How does a binder grip a surface where acidic side chains lie among aromatic and aliphatic ones? Carboxylates are costly to bury without polar partners, while nonpolar patches need a close fit. That is the problem posed by this site on a CdiI immunity protein domain-containing protein from Enterobacterales.

The target sequence: MKTNYCILGNNYHIENVENIYDEISALDFNKTELEEVTRLDEDLFQLALNDGVVVDIGWYPSFEEGGEFIIQMIQNSDWDHPIIKISSGWDKNELIEKLNIVLEQLPFCLKS

The starting binder, a nanobody: EVQLLESGGGEVQPGGSLRLSCAASGFTFSDYKMSWYRQAPGKQREWVSTINTYGATKYAESVKGRFTISRDNAKNTLYLQMSSLRAEDTAVYYCAAALSLRALRRLGLPDNPKYWGQGTLVTVKP

Folding the sequences together gives this model.
């Protein structure tokens, strides 16, 4: 069972992963928001654990500059009451920092 | 059985308009991000426009300002309103559907399904 993941250039040990979707690591943060705007969708990243916990990242409003990444931790598809909901601007280091805050809440996640 | 059925193609003069439709069945339409693609003879298939699950839209630069994508979730139908048509818009137009990640989790599916229609021909006369 896979437990090692590379996300935004950082290595993580994460247990009990059901599925991972990662299109956020492919973004070129050396470009402007406008230059990447057609990639900035609601579905950029999702880590789903076997216990029903999901860590999700999308860009809102989608396909527009001036939006933001929204990073959420959700339990059992309850998108109306996220456990955590925080945002990041268009900056790779800020996004990594904010994602790490959320991932630190997972009981079986160790930053390598 | 999943089906995407495009219609509304045909011949049109330069500067004319057409409205394409894509009727969807066999899946919950509102769970899918929807796109139009096109393929001219001898060329690779190219992306035209996308509308996501909550209605945000994006367009290729070549069609921006001339084409409008929309969806009617009650009718399970995707639309492409094309205006100011040019000879270079001649192509077979394809409807495509991709499941959103929220729906993928709710449905417990292992992979993100993607479906394509059979295409409808648009010919803009020279």
């Amino acid at each position: 069972m896979k437990t090692n993941y590379c996300i935004l250039g950082n290595n993580y040990h994460i247990e009990n992963v059901e599925n991972i979707y990662d299109e956020i690591s492919a973004l070129d943060f050396n470009k402007t928001e406008l230059e990447e705007v057609t990639r900035l969708d609601e579905d950029l990243f999702q880590l789903a654990l076997n216990d029903g916990v999901v860590v999700d990242i999308g860009w809102y409003p989608s396909f527009e500059e001036g939006g933001e990444f929204i990073i959420q931790m959700i339990q059992n598809s309850d998108w109306d009451h996220p456990i955590i909901k925080i945002s990041s601007g268009w900056d790779k280091n800020e996004l990594i920092e904010k994602l790490n805050i959320v991932l630190e809440q997972l009981p079986f996640c160790l930053k390598s | 059985e999943v089906q995407l059925l495009e219609s509304g193609g045909g011949e049109v003069q330069p500067g004319g308009s057409l409205r394409l439709s894509c009727a969807a069945s066999g899946f919950t339409f509102s769970d899918y991000k929807m796109s139009w693609y096109r393929q001219a003879p001898g060329k690779q298939r190219e992306w035209v426009s996308t509308i996501n699950t909550y209605g945000a839209t994006k367009y290729a630069e070549s069609v921006k300002g001339r084409f409008t994508i929309s969806r009617d979730n009650a009718k399970n139908t995707l639309y492409l309103q094309m205006s100011s048509l040019r000879a270079e818009d001649t192509a077979v137009y394809y409807c495509a559907a991709a499941l959103s990640l929220r729906a993928l989790r709710r449905l417990g599916l292992p992979d993100n399904p993607k479906y394509w229609g059979q295409g409808t021909l648009v010919t803009v006369k020279p």

Every structure and outcome here is computed, and none has been measured. Numbering runs sequentially along each chain, not by an antibody scheme. Each step makes one or more swaps in the working design, the best binder so far.

What happens when L101Y puts an aromatic ring into the binder's CDR3 loop?

The variant ranks far lower. Leucine rests against target Y21, D43 and Q46, with a backbone hydrogen bond to D43. Tyrosine yields no reliable pose, perhaps because the ring is too large for this space.

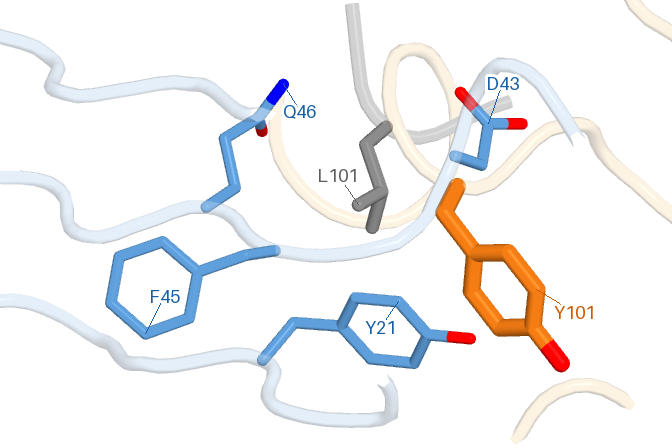
L101Y is shown with the old side chain gray, the new one orange, and target Y21, D43, F45 and Q46 blue. In every panel, a dashed line is a polar contact in that particular model; only those that persist from model to model count as bonds in the text.

How does R105Y, further along CDR3, fare?

It ranks lower, so arginine stays. Tyrosine still covers target A48 and V54 and reaches S77 and the G52 backbone, but gives up a salt bridge to E18 and a hydrogen bond to Q46. Binder T53 and Y54 also lose contacts, so the cost may not be purely local.

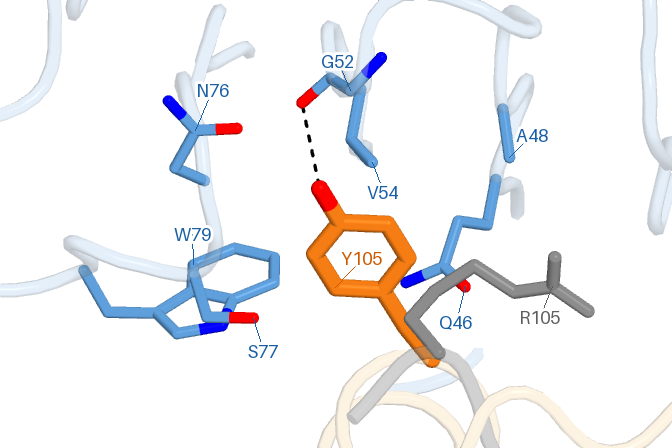
R105Y appears among target Q46, A48, G52, V54 and S77.

What does P110Y, also in CDR3, do?

This swap is predicted to stabilize the complex and joins the working design. Proline's backbone hydrogen bond to target N19 gives way to packing and a hydrogen bond with E18, while binder N52 gains a bond to target D41. Either the new contacts or a freer backbone could be responsible.

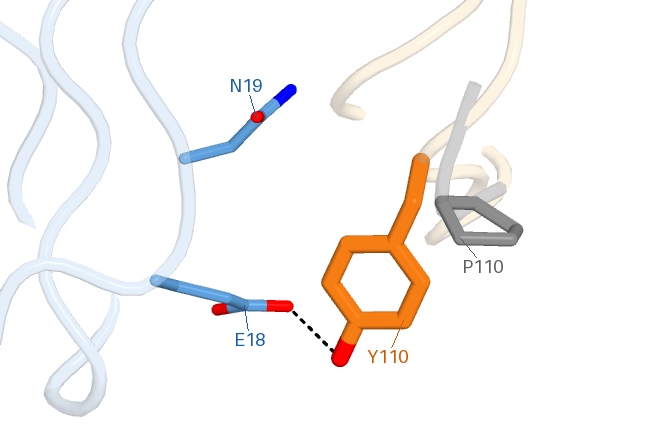
P110Y lies beside target E18 and N19.

What follows from pairing N52V with T57F in CDR2?

The pair ranks far lower. Valine keeps contact with target F63 but cannot make asparagine's hydrogen bonds to D41 and S62. Binder position 57 only grazes F63 either way, which points toward the lost bonds, though neither swap is tested alone.

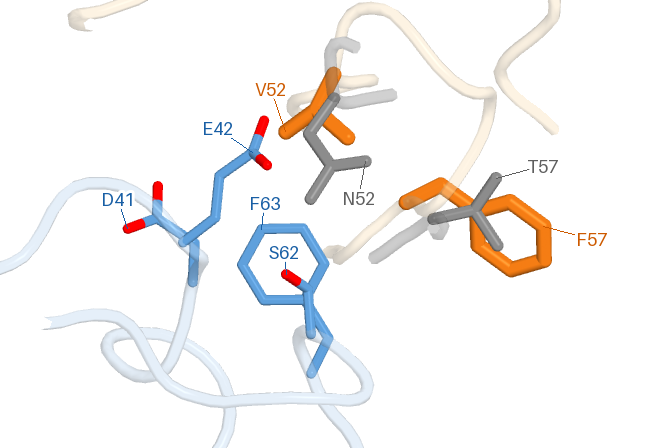
N52V and T57F are drawn with target D41, E42, S62 and F63.

Does Y110Q change the ranking?

Hardly at all, and tyrosine stays. Glutamine keeps the hydrogen bond to target E18 without the ring's packing, suggesting that this packing contributes little.

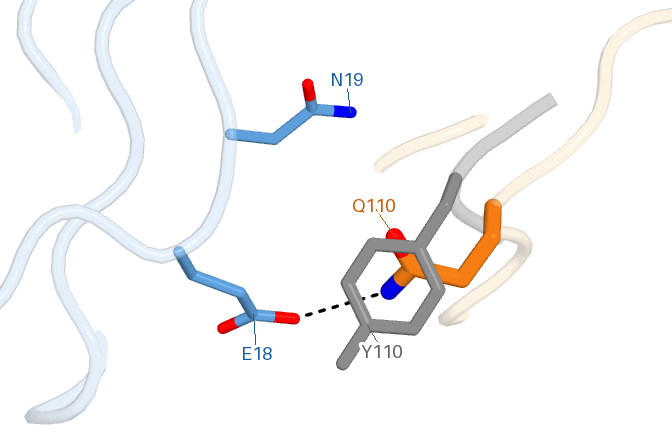
Y110Q sits next to target E18 and N19.

What is the effect of A56H in CDR2?

It is predicted to destabilize the complex greatly. Alanine sits against the target loop at S62 and F63, whereas the histidine variant cannot be placed with confidence. There may be room for little more than a methyl group.

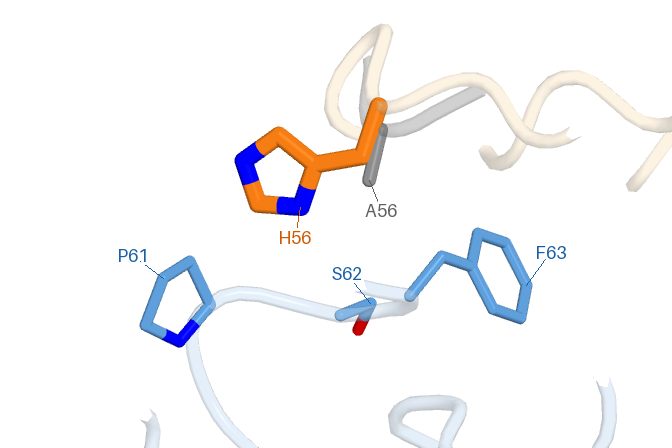
A56H is shown by target P61, S62 and F63.

Where does Y110F, which removes a hydroxyl, rank?

About level with the working design, which is unchanged. Phenylalanine loses the hydrogen bond to target E18 and only brushes E18 and N19, so that bond also looks dispensable.

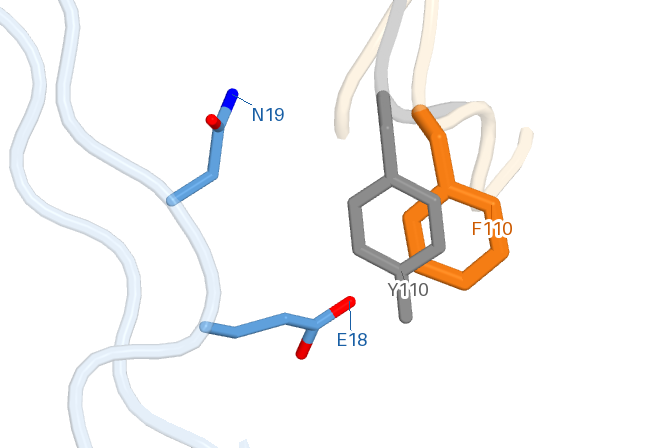
Y110F appears with target E18 and N19.

How do R105V and R106H fare together?

They rank lower. Valine touches target Q46 and V54 but loses the E18 salt bridge, while binder position 106 stays at the fringe of target S77. Binder N52 and T53 lose hydrogen bonds too, and the cost cannot be assigned to one swap.

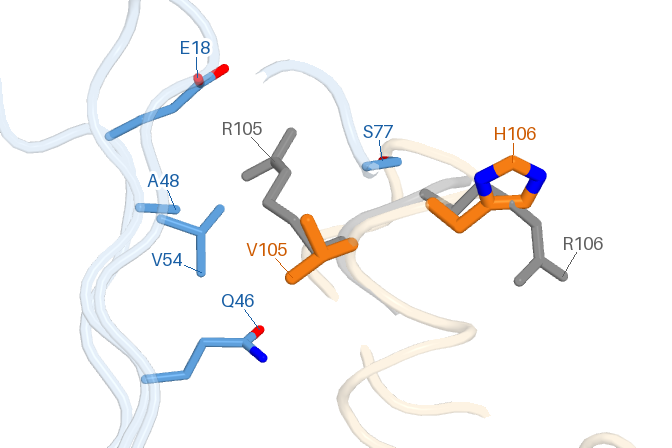
R105V and R106H are drawn with target E18, Q46, A48, V54 and S77.

What about L101S combined with R106K?

This step ranks far lower. With no trustworthy pose, neither leucine's packing against target Y21, D43 and Q46 nor arginine's faint contact with S77 has a clear replacement. Losing leucine's nonpolar bulk is the likelier cause, but the swaps are not separated.

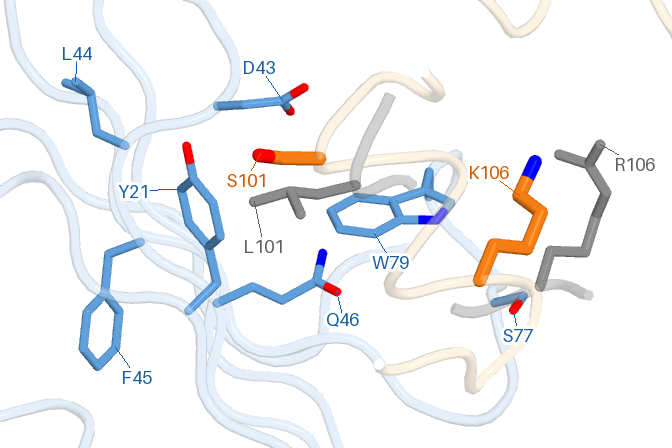
L101S and R106K are laid onto the earlier pose, near target Y21, D43, Q46 and S77.

How does L101Y behave now that the binder carries Y110?

Again it ranks far lower. Leucine's fit against target Y21, D43 and Q46 gives way to an uncertain pose, consistent with a space that suits a medium, branched side chain.

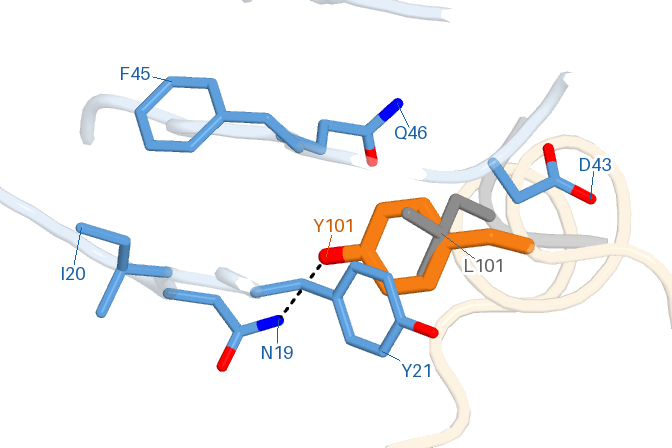
L101Y is shown among target N19, Y21, D43, F45 and Q46.

What happens when Y54G strips a side chain from CDR2?

The ranking holds about steady, and the swap is not kept. Tyrosine lies against target E42 and Y60, while glycine makes no lasting contact. The ring seems to add little, although a new contact between binder Y110 and target N19 may offset its loss.

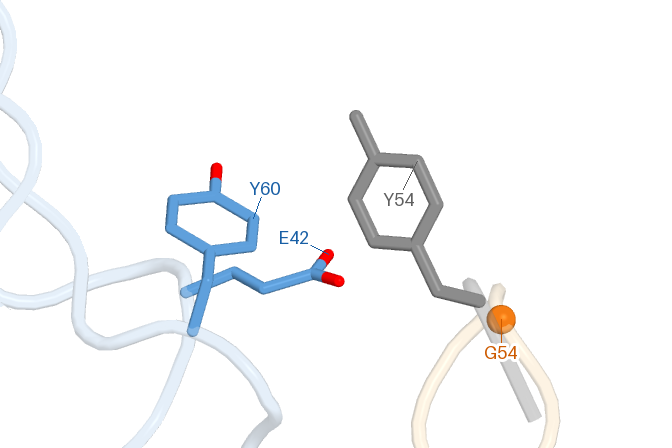
Y54G lies beside target E42 and Y60.

What does R102A do in CDR3?

A large destabilization of the complex is predicted. Arginine lies against target W79, and alanine leaves no dependable pose. A long cationic side chain can pair favorably with a tryptophan ring, which a methyl group probably cannot reach.

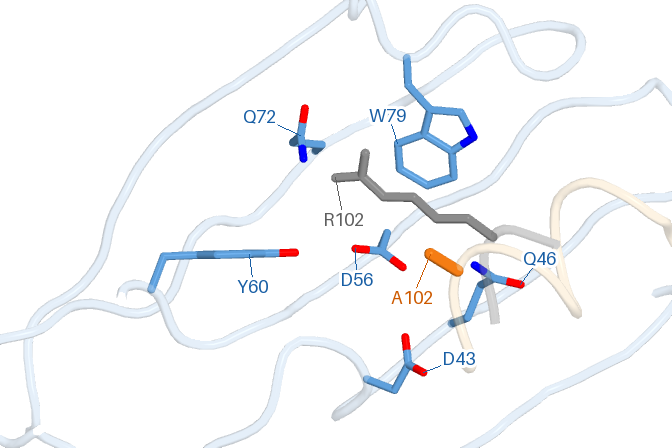
R102A is laid onto the earlier pose, near target D56, Y60, Q72 and W79.

How does T57W fare alongside L101Y?

The combination ranks far lower. Leucine's contacts with target Y21, D43 and Q46 and threonine's slight touch on F63 give way to no credible pose. L101Y does this alone, so the step says little about tryptophan.

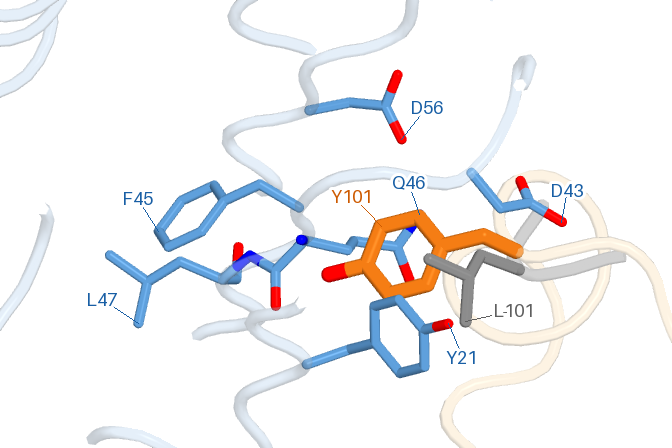
L101Y is laid onto the earlier pose, near target Y21, D43, F45 and Q46.

What comes of adding a positive charge with Y110R?

The rank is about the same, so tyrosine remains. Arginine loses the contacts with target E18 and merely skims N19. Since such different residues tie here, the earlier gain may owe more to removing proline than to adding tyrosine.

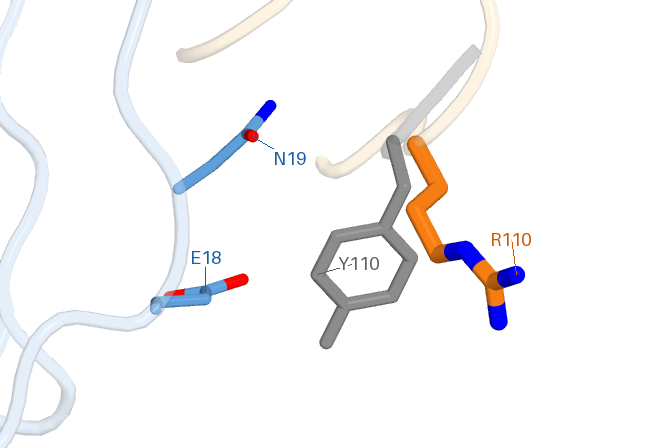
Y110R sits near target E18 and N19.

Where does S100T with R106Y place the design?

Lower than the working design. Before and after, binder position 100 scarcely meets target E42 and D43, and position 106 scarcely meets target S77, so local contacts do not explain the drop. Binder N52 loses hydrogen bonds to target D41 and S62, which may contribute, although binder Y54 gains bonds to S62.

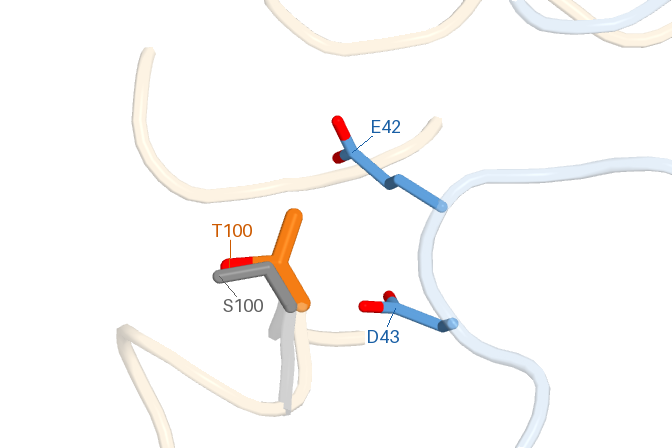
S100T is drawn with target E42 and D43.

What results from K58A in CDR2 together with Y110L?

The pair ranks higher, and both swaps are carried forward. Alanine loses lysine's hydrogen bond to the target T38 backbone but still touches T38 and F63. Leucine rests on target E18 and makes a backbone hydrogen bond to N19. Binder K33, W47 and R105 gain packing while N52 and T53 lose hydrogen bonds, so a closer overall fit may be the reason. Neither swap can take the credit alone.

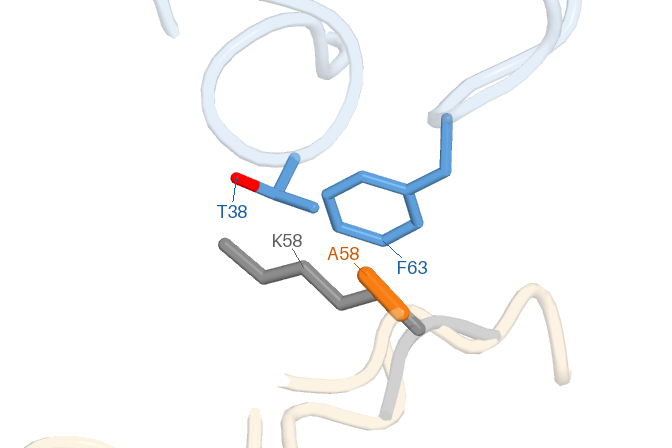
K58A appears beside target T38 and F63.

How does Y54H compare with this new working design?

It ranks about equally and is not adopted. Histidine forms a hydrogen bond to target E42, which tyrosine now only grazes, but binder N52 loses its own contacts with E42. The changes may cancel.

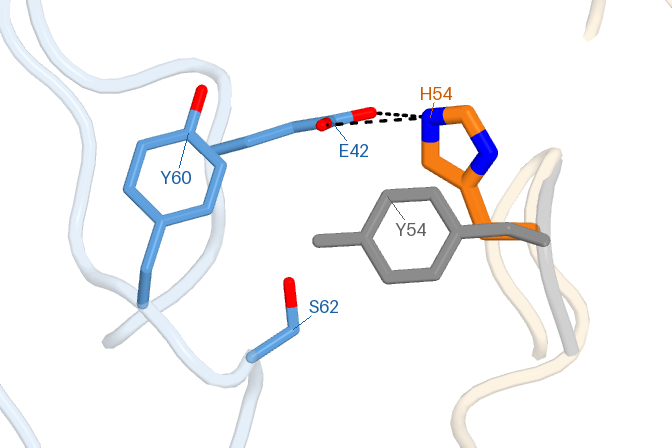
Y54H is shown with target E42, Y60 and S62.

What happens when R102L trades charge for a branched hydrocarbon?

The design ranks far lower. Leucine still meets target W79, and the only contact lost is between binder R105 and target A48, which hardly explains so large a drop. Taken with the alanine result, this suggests that arginine's charge or reach matters.

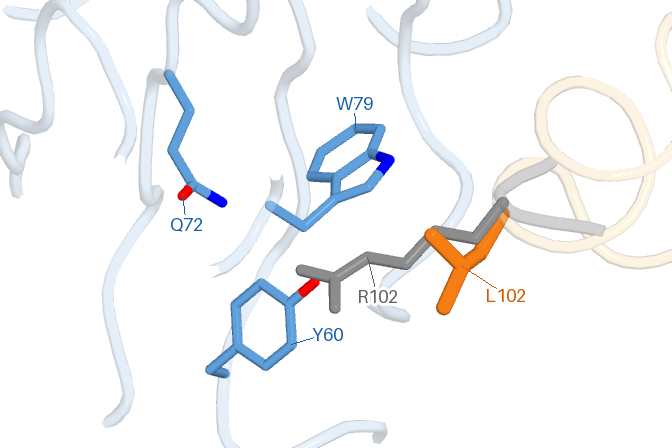
R102L lies near target Y60, Q72 and W79.

What does R105Y do in a binder carrying A58 and L110?

Here it is predicted to stabilize the complex, and it is kept. Tyrosine covers target A48 and V54, giving up the E18 salt bridge and the Q46 contacts. Binder L101 gains a backbone hydrogen bond to target Q46, and binder L110 gains packing against target N19. The same swap ranks lower in the starting design, so its value apparently depends on the surrounding residues.

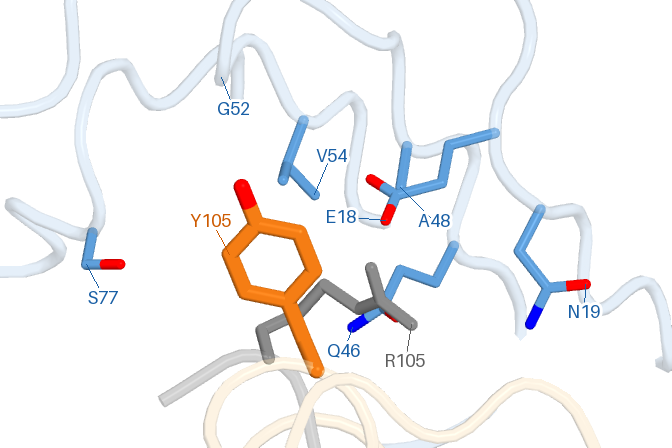
R105Y is drawn among target E18, N19, Q46, A48 and V54.

The best design overall carries K58A, R105Y and P110L, and ranks far higher than the start, with a confidently predicted interface: EVQLLESGGGEVQPGGSLRLSCAASGFTFSDYKMSWYRQAPGKQREWVSTINTYGATAYAESVKGRFTISRDNAKNTLYLQMSSLRAEDTAVYYCAAALSLRALYRLGLLDNPKYWGQGTLVTVKP

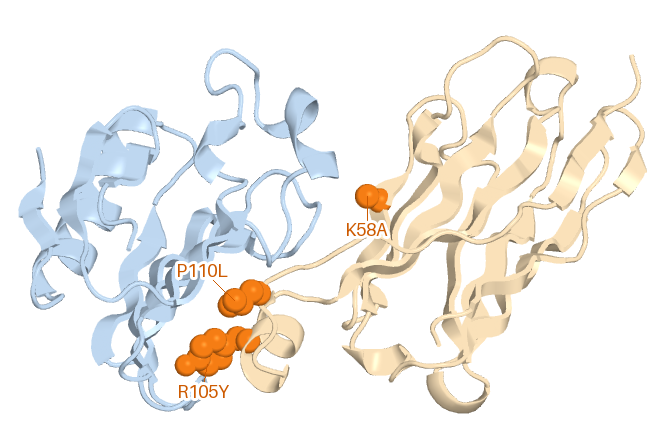
The whole final complex shows the target pale blue, the binder pale orange, and side chains that differ from the start as orange spheres.

The predictions favor a binder anchored by two CDR3 residues: leucine at 101, fitted against target Y21, D43 and Q46, and arginine at 102, against target W79. They also favor a small residue at binder position 56, beside target F63, and probably a polar N52 that bonds to target E42 and S62. Binder K33 pairs with target D41 and D43, though it is never varied.

Other binder positions allow more choice. Position 54 tolerates glycine or histidine, and 110 accepts varied replacements for proline. With A58 against target T38 and F63 and with L110 in place, tyrosine is favored at 105 over target A48 and V54, whereas the starting design does better with arginine. The predictions argue against tyrosine and probably serine at 101, alanine or leucine at 102, and histidine at 56.